Recognition of a charged strand and loop surface by a helical minibinder

A protein surface rich in charged side chains poses a difficult problem for a binder. Its polar groups are already well solvated, so a partner must replace the water it displaces with suitably placed hydrogen bonds and salt bridges while covering what nonpolar surface it can find. The site on the ZSWIM3 N-terminal domain-containing protein from Cotesia glomerata was of this kind, with lysines, arginines, an acidic loop and scattered hydrophobic residues. The binder was a helical minibinder of 91 residues. All structures and outcomes described here were computed, and none came from a binding measurement.

The target sequence was: MVSSMSEYFFKKQIFNSYDELNTLVMRYEKYEKQKLFNRNRIPLREDDENSEENRNRLIYKTIRYECKFGKNYHGSEAEVRQTNYFKRNCPFFIQINKPLNAQVLRISTLNLAHNHPHVIRKKL

The starting binder sequence was: SKQDEIDALYVRVDVQNALYNIMDAVEDNGPKEAKKKVKAMIDSIYNKVLRIIKKKPKKSQKKLMKVLDKQMKKLRKEAKKLLKEKKAAAQ

In silico complex, binder last:
């Protein structure tokens, strides 16, 4: 694996810890000027992973990030007016799971497309 | 009970997460091998979740088994769809 392409996320990508994953998500949000929500954050239990060390390192068995403007976006009336260009149904998501037989977090499936402009700013 | 609701959530999550592993197996293999692996993966997740349910109080087990059975029916249906699509794409 020689590629050093600056791709943020790809299918089957491995993270050795939740902190590694979270750091990359935060960088994506900052650099790409996007906002993601954690929709389905399910913690590991002892029944899922017996090792306390692994539970503390991985933290979750499943995590789903979705765009702020995703399918279930339905903010207050004021928030809706502020986001009126592409209000709903952005297809972006990242689904991450701990595999049954491996002590890592892995991107199981994703869609990196947004249906709204992201930051191309005009300087005033 | 509240604990029963939490346990039911984890049953649903475990089965739903198995679907992603099944999708990978279908994508990464030819139709015959995918069918074998998918069958084994379905059996594995059922047995894992069953073992977890069997550790719960008896009155909770009946409720949790209903959740598991419903989720496994959905999983088998989705797995069958994926295998059918794989076979069609291989033509």
């Amino acid at each position: 694996m020689v590629s050093s392409m600056s791709e943020y996320f790809f299918k089957k990508q491995i993270f050795n810890s939740y902190d590694e994953l979270n750091t990359l998500v935060m960088r994506y949000e900052k650099y790409e000027k996007q906002k993601l929500f954690n929709r389905n954050r399910i913690p590991l239990r002892e029944d899922d992973e017996n090792s306390e060390e692994n539970r503390n390192r991985l933290i979750y068995k499943t995590i789903r990030y979705e765009c702020k403007f995703g399918k279930n976006y339905h903010g207050s009336e004021a928030e809706v007016r502020q986001t009126n260009y592409f209000k709903r149904n952005c297809p972006f998501f990242i689904q991450i799971n701990k595999p049954l037989n491996a002590q890592v977090l892995r991107i199981s499936t994703l869609n990196l497309a947004h249906n709204h402009p992201h930051v191309i700013r005009k300087k005033l | 009970s509240k604990q029963d609701e939490i346990d039911a959530l984890y049953v649903r999550v475990d089965v739903q997460n198995a679907l992603y592993n099944i999708m990978d197996a279908v994508e990464d293999n030819g139709p015959k091998e995918a069918k074998k692996k998918v069958k084994a993966m379905i059996d594995s997740i059922y047995n894992k979740v069953l073992r977890i349910i069997k550790k719960k109080p008896k009155k909770s087990q009946k409720k949790l088994m209903k959740v598991l059975d419903k989720q496994m029916k959905k999983l088998r249906k989705e797995a069958k769809k994926l295998l059918k699509e794989k076979k069609a794409a291989a033509q």

In the starting model, the binder's first helix stretched from target R45 and K61, across the strands, to target K11 and K12. Its second helix lay beside target L100 and the acidic loop formed by target D47, D48 and E49. Each mutant was compared with the reference, meaning the best design up to that point, which at first was the starting binder.

The mutation I52Q, in the second helix, left the score essentially unchanged. The isoleucine had rested against target D47, whereas the glutamine only grazed target D47 and D48. Elsewhere, binder Y20 gained contact with target N97. A polar amide beside the acidic loop seemed to offer no net advantage, and the starting design remained the reference.

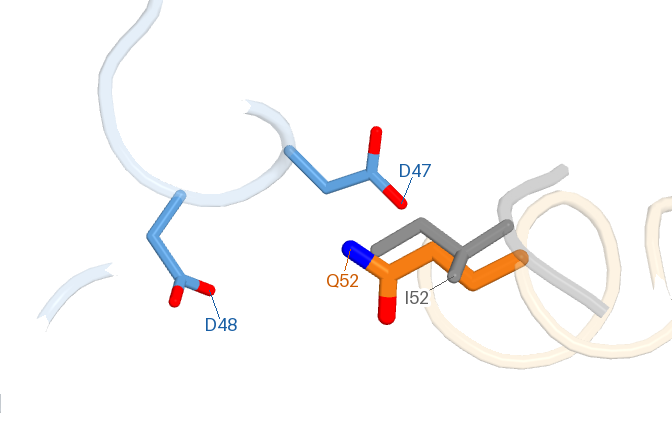
Binder I52Q with target D47 and D48; in the close-ups the old side chain is gray, the new one orange and the target's residues blue. These views use one predicted model apiece and draw its polar contacts as dashes; the text counts only contacts that most of the models share.

K48Y, a turn earlier on the same helix, was far superior by the score. The lysine had lain against target L100, with its positive charge close to that of target K61. The tyrosine kept the leucine contact, extended over target E49 and formed a hydrogen bond with target D48. In addition, binder R51 formed a salt bridge with target E49, while binder Y20 and D24 met target N97 and K12, respectively. The gain probably combined relief of charge repulsion with the fit of a broad ring carrying a polar tip. This mutant became the reference.

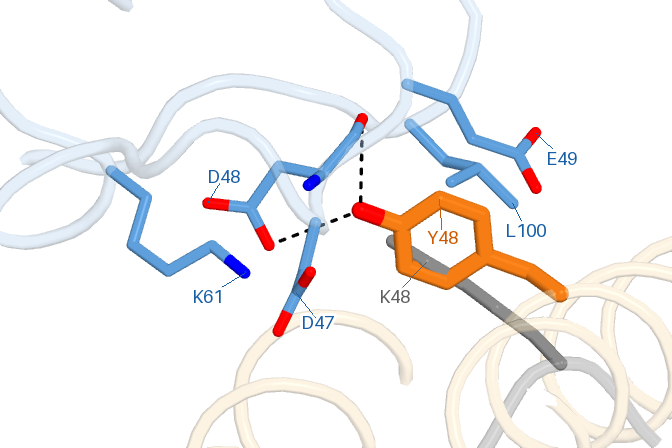
Binder K48Y with target D47, D48, E49, K61 and L100.

D14E, in the first helix, gave a mutant that was far inferior by the score. The aspartate had formed a salt bridge with target K61 while lying near the like charge of target D48. With glutamate, the binder could not be placed reliably, so no new contacts could be described. Since the charge was conserved, the extra methylene may have misplaced the carboxylate between its attractive and repulsive neighbours. Aspartate was retained.

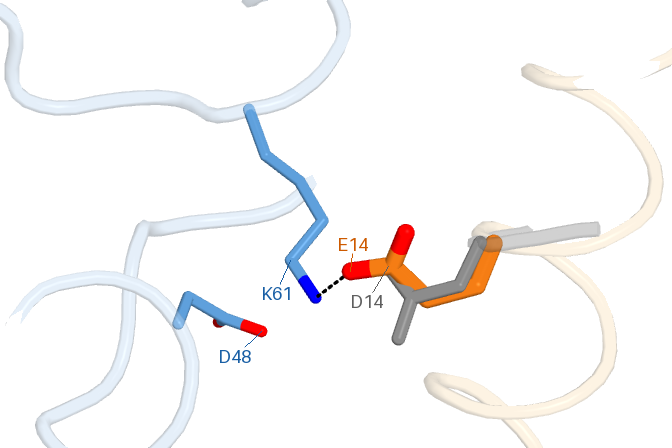
Binder D14E with target D48 and K61.

When I52Q was made on the reference containing K48Y, it scored about level with that design. Again the glutamine only brushed target D47 and D48. Binder Y48 now reached target D47, and binder R51 gained a salt bridge with target D48, which may have offset the lost isoleucine contact. The mutation was not carried forward.

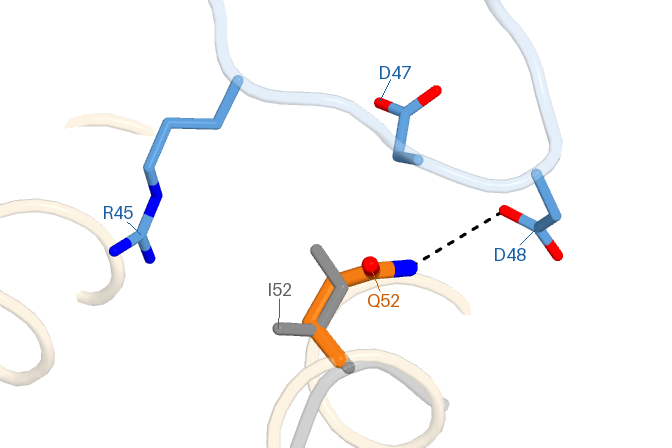
Binder I52Q with target R45, D47 and D48.

The I52T mutant was comparable to the reference by the score. Threonine, branched like isoleucine but shorter, made only slight contact with target D47, while binder K55 gained a hydrogen bond to the backbone of that residue. A large hydrophobic side chain thus appeared dispensable here, but with nothing gained, isoleucine stayed.

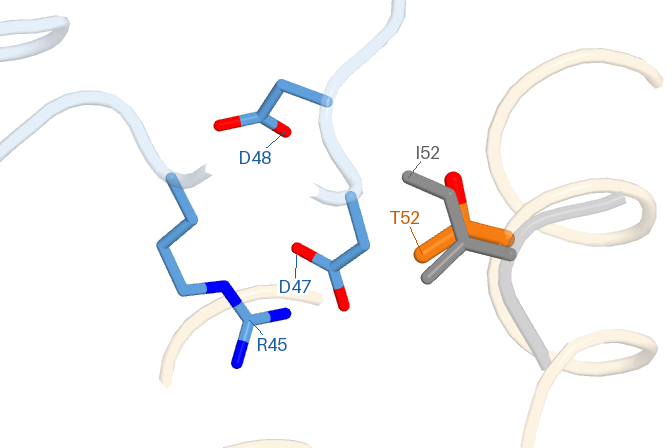
Binder I52T with target R45, D47 and D48.

D14S proved markedly inferior by the score and was discarded. Serine removed the charge near target D48, but it could not supply the salt bridge to target K61, and the model gave no dependable arrangement of the complex. Taken with the glutamate result, this suggested that binder position 14 needed both a negative charge and the short reach of aspartate.

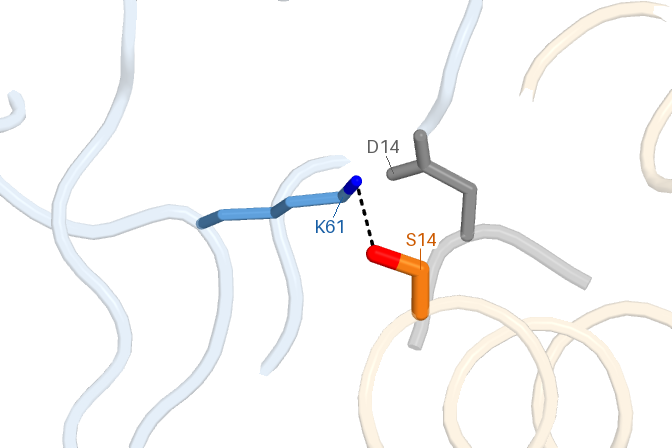
Binder D14S with target K61.

By the score, Y10F in the first helix was greatly inferior. The tyrosine had nestled against target I42, R45 and K61, with a hydrogen bond to the backbone of target P43. Phenylalanine lacks only the hydroxyl group, yet the binder's position became uncertain. A plausible reading was that the hydrogen bond fixed the ring among otherwise flexible side chains. The reference kept its tyrosine.

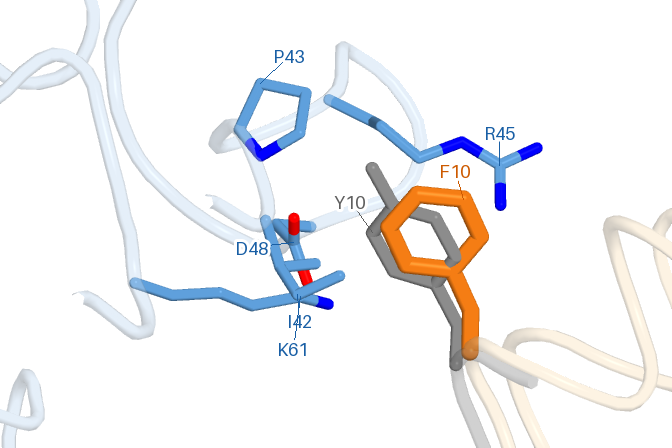
Binder Y10F with target I42, P43, R45, D48 and K61.

The charge reversal D7K, near the start of the first helix, was far inferior by the score and was not kept. The aspartate had formed a salt bridge with target R45, despite lying near target D47. The lysine found no lasting partner, even with that acidic residue nearby. Losing the ion pair and bringing a positive charge toward the arginine probably both contributed.

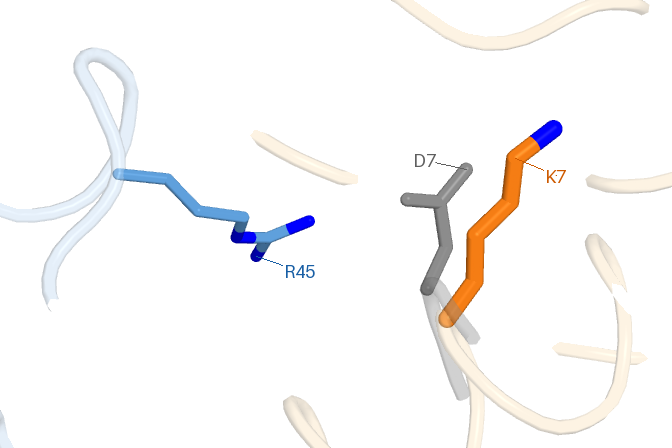
Binder D7K with target R45.

Y10E produced a mutant much inferior by the score. The tyrosine's contacts with target I42, P43, R45 and K61 gave way to a complex too uncertain to interpret. Although glutamate might seem suited to a place between an arginine and a lysine, it offers neither an aromatic face nor a hydroxyl donor. Both replacements of binder Y10 were consistent with a need for ring and hydroxyl together, and the reference stood.

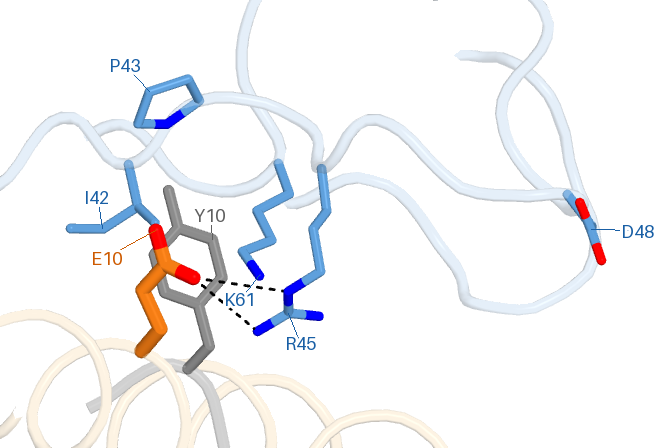
Binder Y10E with target I42, P43, R45, D48 and K61.

With V13H, a turn further along the first helix, the design was inferior by the score. Valine had fitted against target I42 and K61, whereas histidine lost those contacts and merely skimmed target T62. The larger, more polar imidazole was presumably a poor match for a spot lined by isoleucine and the hydrocarbon portion of lysine. Valine was kept.

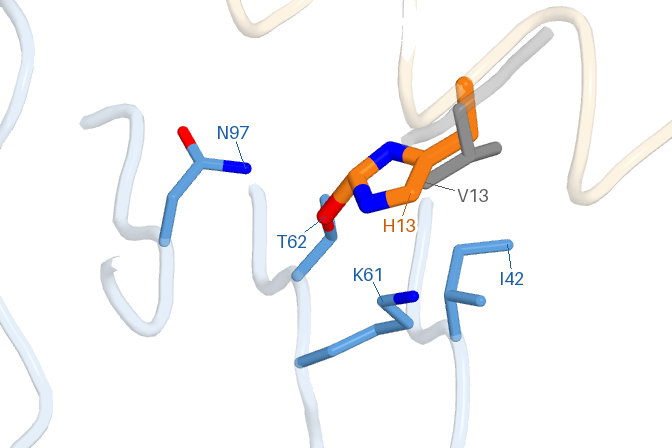
Binder V13H with target I42, K61, T62 and N97.

I52S was inferior by the score and was set aside. The isoleucine's contact with target D47 disappeared, and serine made no persistent contact in its place. The first helix was affected too: binder V13 exchanged target K61 for T62, and binder Y20 and D24 no longer lay against target N97 and K12, respectively. Because glutamine and threonine had been tolerated, polarity alone was an unlikely cause. Serine may simply have been too small to support the helix against the loop.

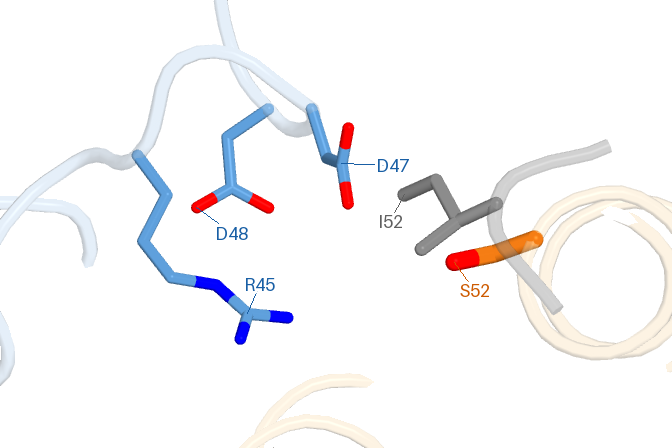
Binder I52S with target R45, D47 and D48.

The Y48I mutant came out inferior to the reference by the score. Tyrosine had hydrogen bonded to target D48 and covered target E49 and L100, but isoleucine retained only a glancing contact with the leucine. The salt bridge from binder R51 to target E49 was also lost. Being uncharged therefore seemed to explain only part of the value of tyrosine, which remained in place.

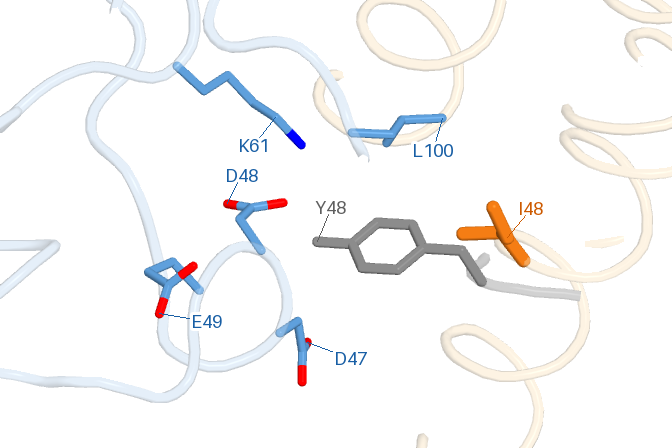
Binder Y48I with target D47, D48, E49, K61 and L100.

S44E, in the second helix, was superior by the score. Serine had scarcely reached target L100. Glutamate lay against that leucine and formed a hydrogen bond with target N101. Length was the likely advantage, since the methylene groups could cover nonpolar surface while the carboxylate reached a polar partner. The design carrying K48Y and S44E became the reference.

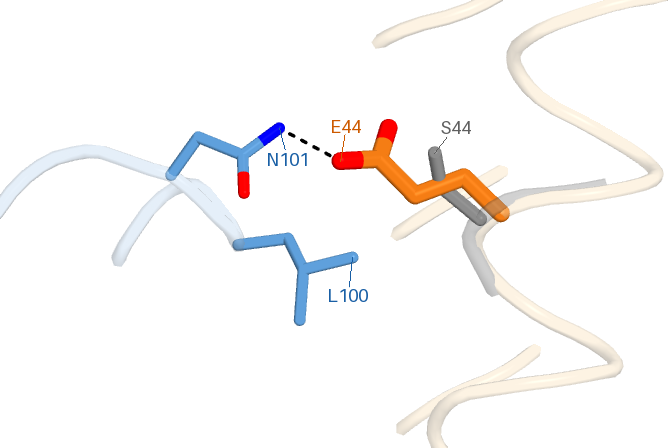
Binder S44E with target L100 and N101.

I6E, early in the first helix, made no appreciable difference to the score. A marginal contact between isoleucine and target R45 was replaced by a salt bridge. That arginine already had binder D7 as a partner in the reference, and a further ion pair may have done little more than repay the cost of displacing water. The mutation was not adopted.

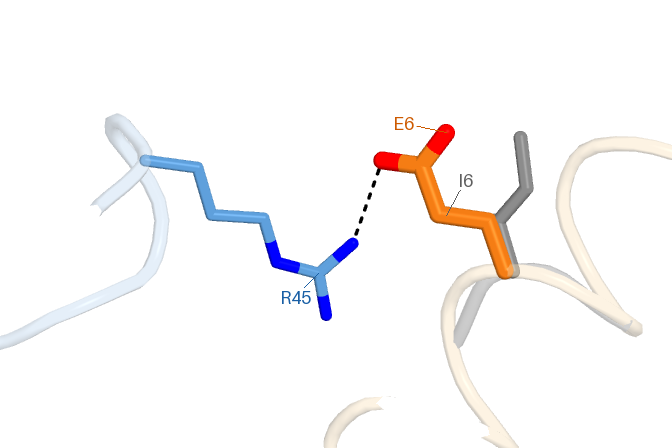
Binder I6E with target R45.

At the far end of the first helix, E27D was on a par with the reference by the score. Both glutamate and aspartate formed a salt bridge with target K11, and binder Y10 gained side-chain packing with target P43 in the mutant. In contrast to binder position 14, this position accepted either acid, perhaps because a lysine at the edge of the site could adjust its reach. Glutamate stayed.

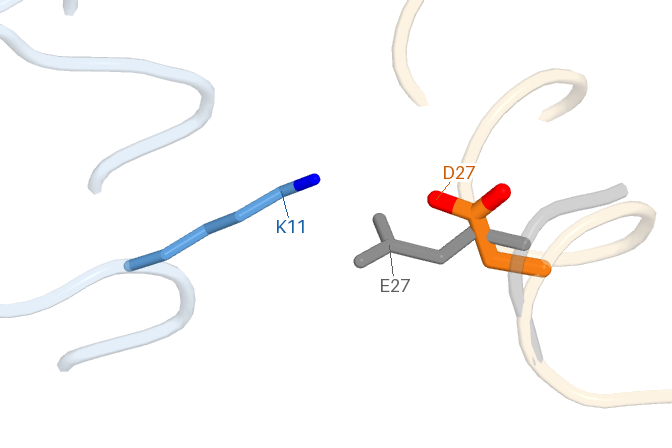
Binder E27D with target K11.

N21E, in the first helix, yielded a mutant superior by the score. Asparagine had formed a hydrogen bond with target R106. Glutamate made a salt bridge with that arginine, lay against target P99 and hydrogen bonded to the backbone of target L100. Its charge and added length apparently let it engage both the strand and the neighbouring loop. This mutant became the reference.

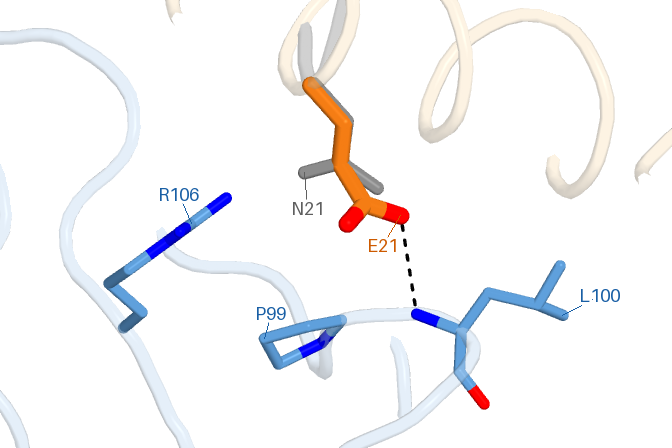
Binder N21E with target P99, L100 and R106.

The best design overall thus carried N21E, S44E and K48Y. It was far superior to the starting binder by the score, and its interface was predicted with confidence.

Its sequence was: SKQDEIDALYVRVDVQNALYEIMDAVEDNGPKEAKKKVKAMIDEIYNYVLRIIKKKPKKSQKKLMKVLDKQMKKLRKEAKKLLKEKKAAAQ

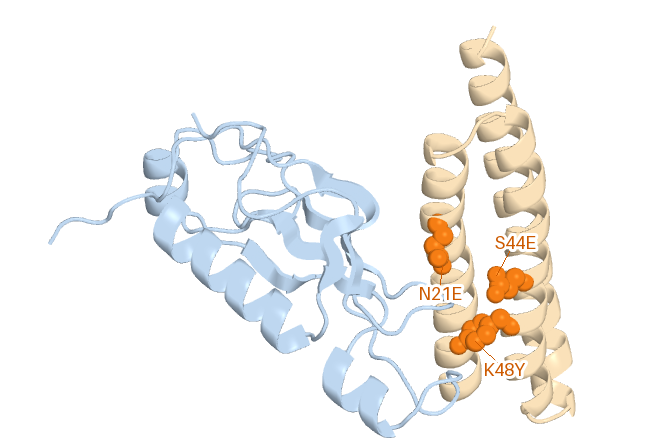
The whole final complex, with the target pale blue, the binder pale orange and the side chains that differ from the start as orange spheres.

Against this target, the predictions favored a binder whose first helix presented a precisely matched group of D7, Y10, V13 and D14. Binder position 7 called for an acid facing target R45, and position 10 for a tyrosine able to lie among target I42, R45 and K61 while bonding to the backbone of target P43. A compact nonpolar side chain suited binder position 13, and the short carboxylate of aspartate suited position 14, opposite target K61. Further along, glutamate was favored at binder position 21, between target R106 and the adjacent loop, and either acid served at position 27. Binder L9, N17, Y20, D24 and D28 also made contacts in the final model, although no mutation tested their importance.

On the second helix, the predictions favored side chains that could cover target L100 and also reach a polar partner, namely glutamate at binder position 44 and tyrosine at position 48, with binder R51 pairing with target E49. Binder position 52 accepted isoleucine, glutamine or threonine. The choices to avoid in the binder were lysine at positions 7 and 48, near the target's own positive charges; histidine at position 13; shorter substitutes such as isoleucine at 48 and serine at 52; and even conservative replacement of Y10 or D14. An added salt bridge alone did not ensure a gain, and each favored mutation combined packing against the target with a new hydrogen bond.